The starting design was a 69-residue minibinder set against a target known as Coil containing protein.

Target sequence: MMSNTYPRSRKIDASVDVDVFAEFGAPVQMIQNNGATDANVTFNGGSVGFVVRASETIVMNIPILGVINSDQELVVLA

Starting binder sequence: SPGERYLLVSLGRDSDGRPRKIVQEIDEAQIPKIAKGATVRIVDEADVDLADIELDESANSVVLVRRAS

Here is the predicted structure of the unmutated complex.
Amino acid sequence: MMSNTYPRSRKIDASVDVDVFAEFGAPVQMIQNNGATDANVTFNGGSVGFVVRASETIVMNIPILGVINSDQELVVLA
Amino acid sequence: SPGERYLLVSLGRDSDGRPRKIVQEIDEAQIPKIAKGATVRIVDEADVDLADIELDESANSVVLVRRAS
């Protein structure tokens, strides 16, 4: 369902699997690492992902559709 | 999961507007939703180094890397 409200900032706790649709009801469009440590982000129980550098904000071309896990706390826009 | 797994390689942008390569592991069942909106190229994991995958910024394109199961 396309939301008619503004996306909200959501917190992803470190080392906790978060099912994006179950938790937020919308796909993740932006990831922000406000911490001092690079975040290793993985998806859907897999071992391959990507790094969100300390202080980096990334705008996604393909929104995140599944389960996200990060070894650092993140702020996401969903 | 006994189904085939893929790595979805796509582009995002950082706050300076620079392209950032994004890798998401996905299940085969998610591919039809992704393929609707993108030009898709499929490669086998054994044939490619993720670091060498390049995406065309001027097209809505992605690479699906088929993982060995």

All structures and binding effects described here were computed, and none is an experimental result.

The binder met the target mainly through its first two strands. Along strand 1 and the following loop, binder L11, R13 and S15 formed backbone hydrogen bonds with target N61, V59 and T57, as neighbouring strands do in a sheet. On strand 2, binder I22 lay against target F50, I58 and M60, and binder Q24 against target F43 and I64. Binder L8, S10 and V62 gathered around target I62. Polar contacts flanked this hydrophobic surface, with binder R5 and E25 hydrogen-bonding to target N44, and binder R20 forming a salt bridge with target E56.

## Mutant 1: Q24L/E25I

With Q24L/E25I on strand 2, predicted binding was much weaker than for the starting design. Binder Q24 had hydrogen-bonded to the backbone of target I62, and binder E25 to that of target S47. Leucine and isoleucine side chains cannot make such bonds, which may explain the loss. The mutant could not be placed reliably on the target, and neither edit can be blamed alone.

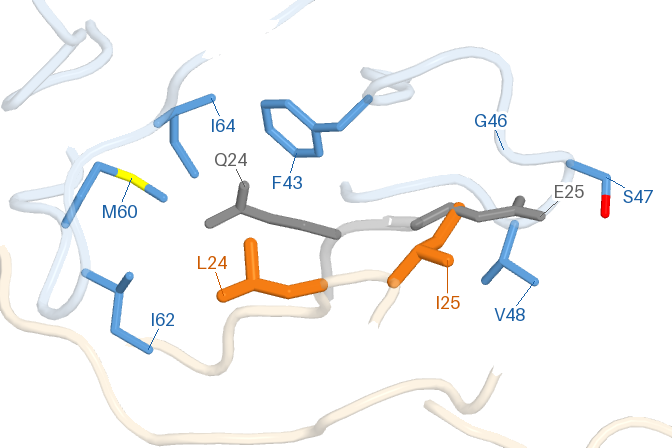
Q24L/E25I near target F43, S47, I62 and I64, with old side chains in gray, new ones in orange and target residues in blue. These views use one predicted model apiece and draw its polar contacts as dashes; only those that persist from model to model count as bonds in the text.

## Mutant 2: L11A/R20Q

L11A/R20Q made the modelled interface deteriorate sharply. Binder L11 had bonded to target N61 through its backbone, which alanine retains. Binder R20 had bonded to the backbone of target V51 and paired with target E56, a salt bridge that neutral glutamine cannot form. That is a plausible cause, but the edits were not separated and the mutant's position was uncertain.

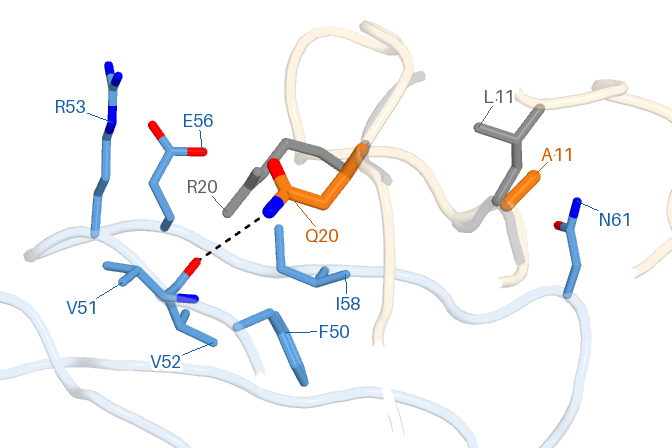
L11A/R20Q near target V51, R53, E56 and N61.

## Mutant 3: S10V

The predicted effect of S10V, on strand 1, was negative. Valine touched target I62 as serine had. Elsewhere, binder Q24 lost its hydrogen bond to the backbone of that residue, while binder Q30 gained one to target N44. The branched side chain may have nudged the fit around target I62.

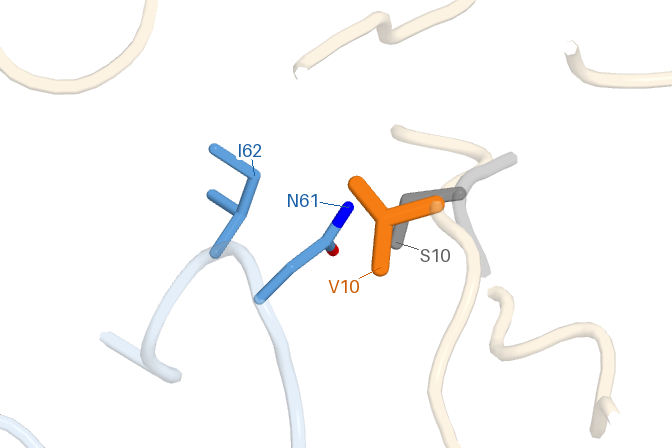
S10V beside target N61 and I62.

## Mutant 4: R67D

R67D, in a loop near the binder's C-terminus, was predicted to destabilize the complex. The arginine had only grazed target V48, and no dependable placement emerged for the mutant. So slight a contact does not explain the result, though the charge reversal may have mattered.

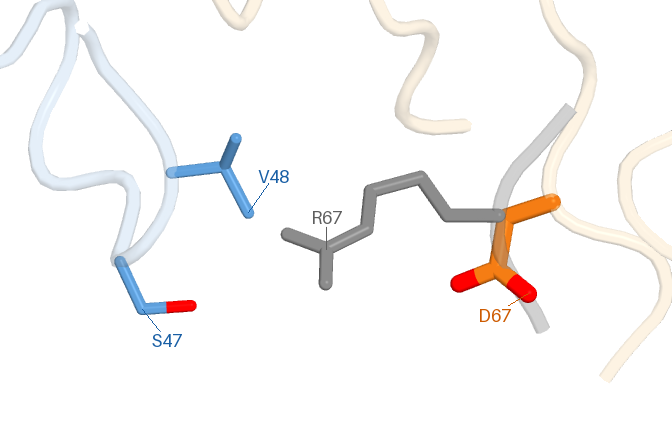
R67D near target S47 and V48.

## Mutant 5: K33L

K33L, on helix 1, improved the modelled interface. The lysine had made no lasting contact with the target, whereas leucine brushed target L65, a nonpolar partner that probably suited it better. Binder Q30 also gained a hydrogen bond to target N44, although binder I22 lost touch with target I58. This mutant became the best design so far.

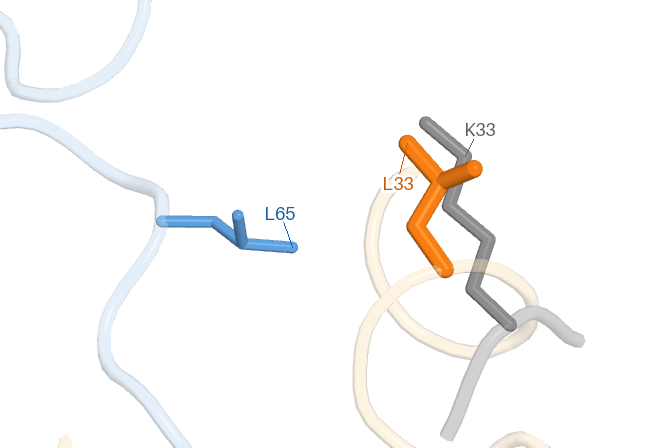
K33L beside target L65.

## Mutant 6: R5E

R5E, on strand 1, weakened predicted binding greatly relative to the K33L design. The arginine had hydrogen-bonded to the backbone of target N44. Glutamate cannot donate a bond to a backbone carbonyl, so an anchor was probably lost, although the mutant's placement was too uncertain to show this.

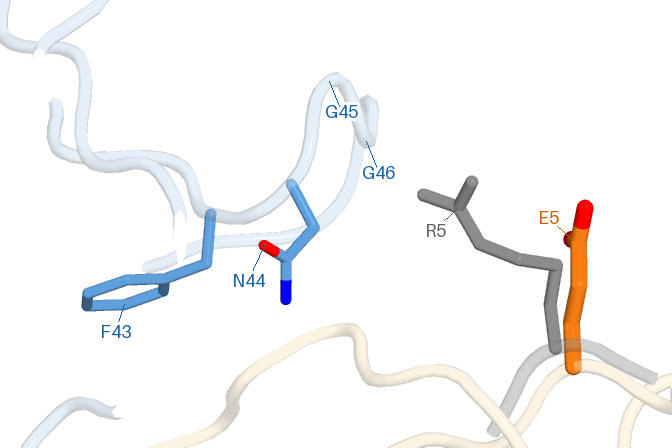
R5E near target F43, N44, G45 and G46.

## Mutant 7: E25Q

The modelled interface deteriorated with E25Q. Binder position 25 kept its backbone bond to target N44, and the new amide added a bond to that residue's backbone. However, binder R5 and Q30 both lost their bonds to target N44. The glutamine may have displaced more useful partners.

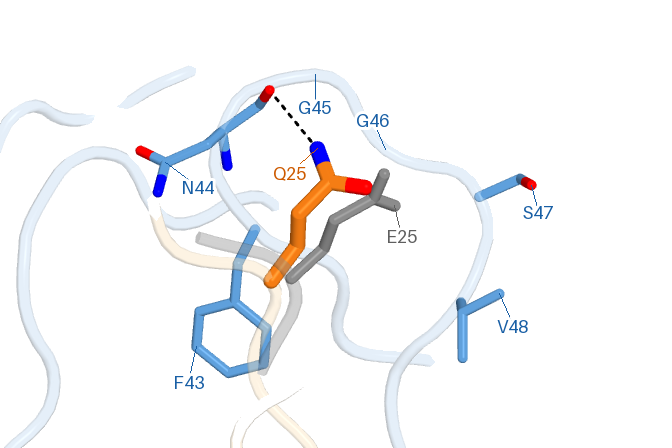
E25Q beside the target stretch from F43 to V48.

## Mutant 8: A59E

A59E left predicted binding essentially unchanged. Neither alanine nor glutamate at this binder loop position made steady contact with the target, so the added charge apparently had little to act on. The edit was not kept.

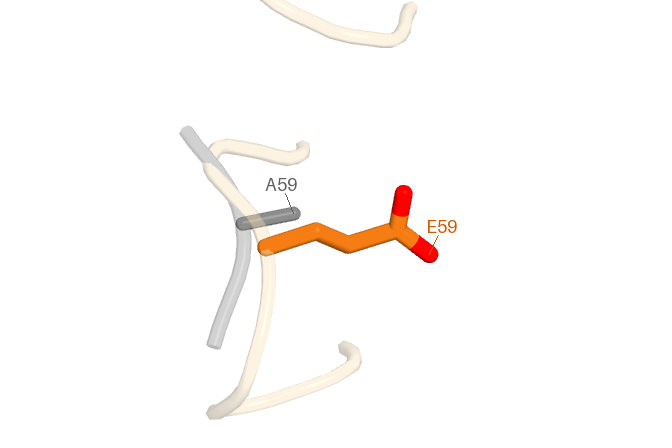
A59E, with no target residue close enough to be drawn.

## Mutant 9: S15Q

S15Q, in the loop after strand 1, was predicted to stabilize the complex. Serine had bonded to target T57 only through its backbone. Glutamine preserved that pairing and added side-chain hydrogen bonds to the backbone of target S55 and T57, probably securing the end of the paired strands. The best design so far now carried K33L/S15Q.

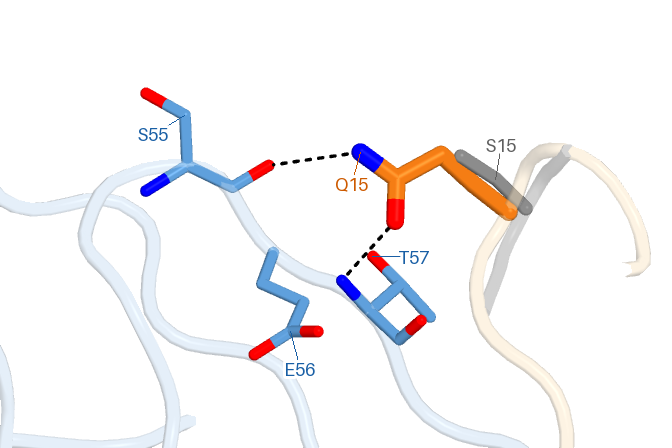
S15Q beside target S55, E56 and T57.

## Mutant 10: R5E/Q15A

For R5E/Q15A, the predicted effect was strongly negative. Binder E5 had no steady hold on the target, and A15 kept only the backbone pairing with target T57. Binder L11 also lost its backbone pairing with target N61, and binder Q30 its bond to target N44. New contacts from binder E25 to target G46 and V48 evidently did not compensate. The result agreed with that for R5E alone, but did not reveal the share of Q15A.

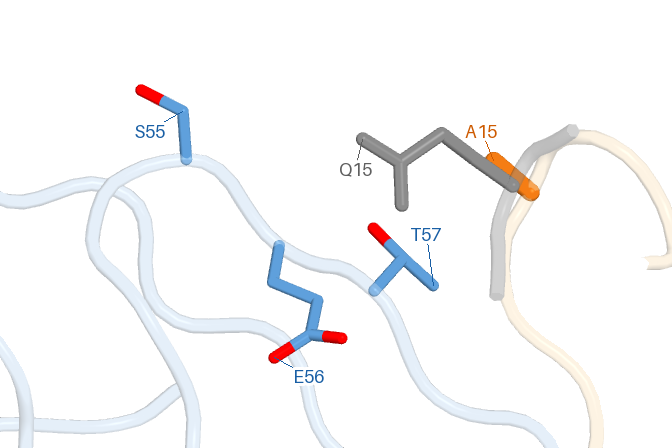
The Q15A edit of this mutant beside target S55, E56 and T57.

## Mutant 11: L7D/D14E

Predicted binding was far weaker with L7D/D14E, both on strand 1. Binder L7 had rested against target V48, which the charged aspartate hardly reached. Binder E14, like the aspartate before it, stayed near the similarly negative target E56. Binder L11 lost its hydrogen bonds to target N61, although some packing appeared elsewhere. Poorer hydrophobic contact and disturbed strand pairing could both have contributed, and neither edit was tested alone.

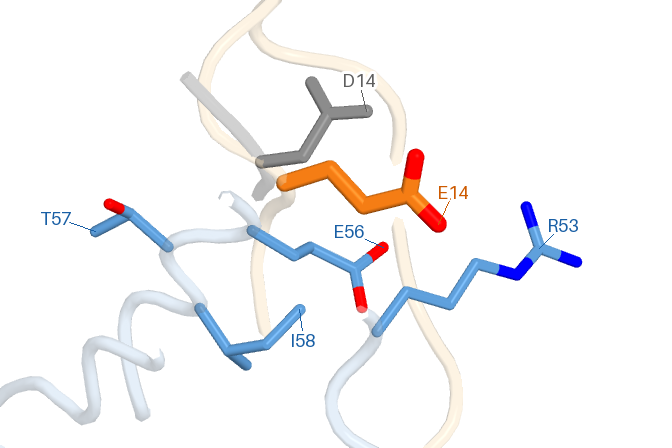
The D14E edit of this mutant near target R53, E56, T57 and I58.

## Mutant 12: Q15A

On its own, Q15A was predicted to destabilize the complex. Alanine retained the backbone pairing with target T57 but gave up the side-chain bonds to target S55 and T57. Binder L11 again lost its backbone pairing with target N61, suggesting that the glutamine helped steady the strand beyond its own position.

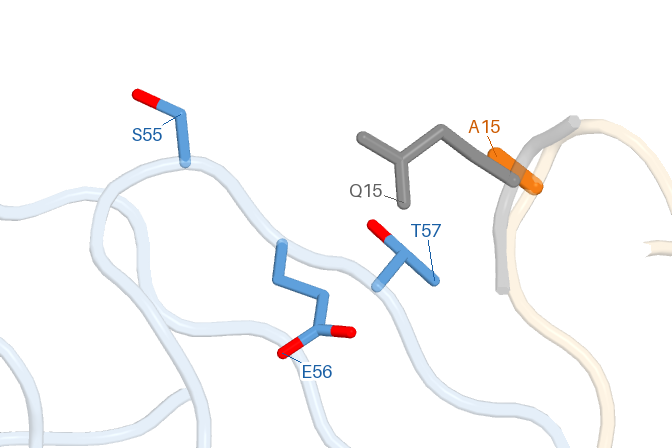
Q15A beside target S55, E56 and T57.

## Mutant 13: L7M

L7M caused the modelled interface to deteriorate. Methionine lay against target V48 just as leucine had, so the contacts offer no clear explanation. The branched, less flexible leucine may simply have fitted better.

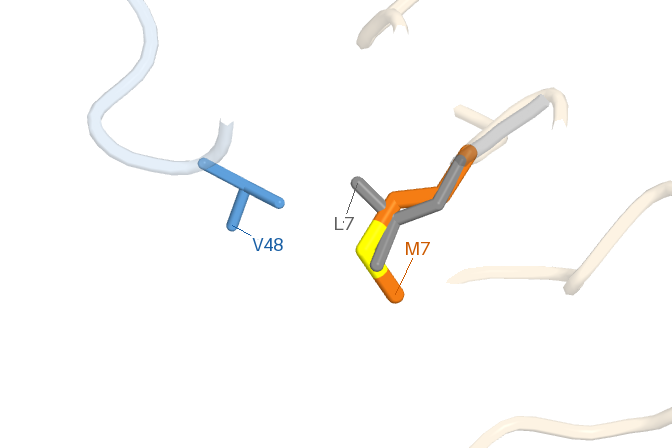
L7M beside target V48.

## Mutant 14: I34V

The predicted effect of I34V, on helix 1, was neutral. Isoleucine had touched target I62 and L65, while the shorter valine reached only I62. That contact with target L65 seemed dispensable, but with no gain, isoleucine stayed.

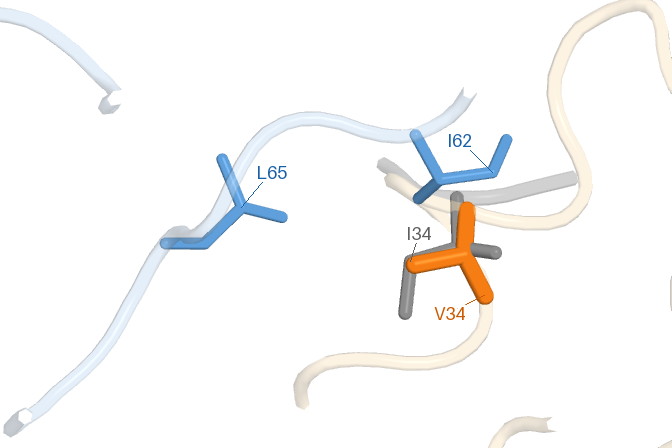
I34V near target I62 and L65.

## Mutant 15: Q15N

With Q15N, predicted binding stayed about the same. Asparagine reproduced the hydrogen bonds to the backbone of target S55 and T57 and also nestled against target E56 and T57. Taken with the serine and alanine results, this suggested that the amide group mattered more than its exact reach. Glutamine was retained.

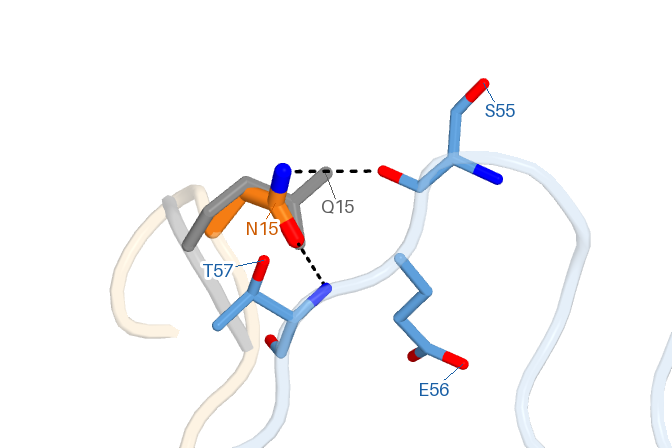
Q15N beside target S55, E56 and T57.

## Mutant 16: L8F/V62A

L8F/V62A strengthened predicted binding over the K33L/S15Q design. On strand 1, phenylalanine took over the leucine's contact with target I62, while on strand 4 the small alanine largely withdrew from that same residue. Binder I34 lost its contact with target I62, binder Q24 its bond to that residue's backbone, and binder L11 its bond to the side chain of target N61. The alanine may have made room for a well-fitting ring, but the gain can only be assigned to the pair. Both edits were kept.

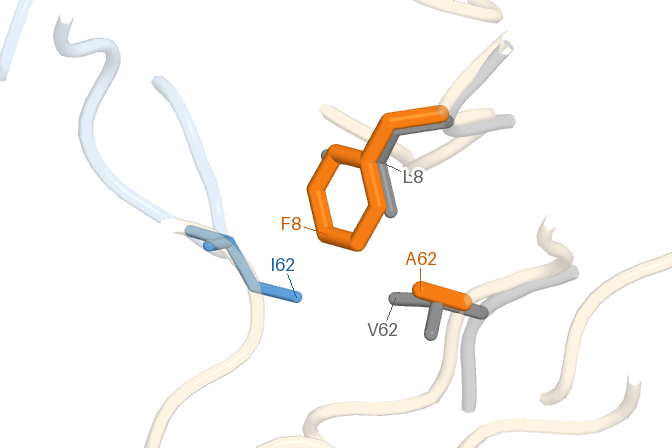
L8F/V62A around target I62.

## The final design

The best design overall carried L8F/S15Q/K33L/V62A. Its predicted binding was much stronger than that of the starting design, and its interface was modelled with confidence.

Final binder sequence: SPGERYLFVSLGRDQDGRPRKIVQEIDEAQIPLIAKGATVRIVDEADVDLADIELDESANSAVLVRRAS

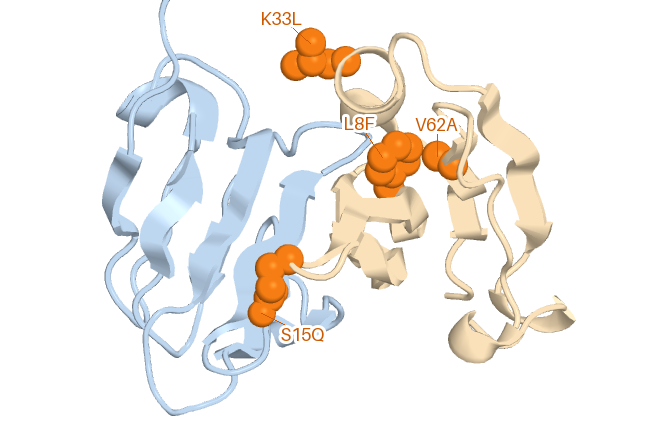
The final complex, with the target in pale blue, the binder in pale orange and side chains that differ from the start as orange spheres.

## What this target wants

The predictions favor a binder whose positions 11, 13 and 15 pair by their backbones with target N61, V59 and T57. At binder position 15 they favor an amide, glutamine or asparagine, that bonds to the backbone of target S55 and T57.

For the hydrophobic surface, they favor binder L7 against target V48, L33 against target L65, and F8, together with A62, at target I62. Binder I22, which met target F50 and M60, was never varied, and binder position 34 accepted isoleucine or valine.

Among the polar contacts, they favor binder R5 and E25 beside target N44. Binder R20, facing target E56, and binder Q24, against target F43 and I64, also appear worth keeping, though each was changed only alongside another edit.

The predictions argue against reversing the charge at binder positions 5 or 67, and against S10V, L7M, E25Q or alanine at position 15. They weigh heavily against the pairs Q24L/E25I, L11A/R20Q and L7D/D14E. Overall, they favor added hydrophobic contact or hydrogen bonding where it leaves the strand pairing and the bonds to target N44 in place.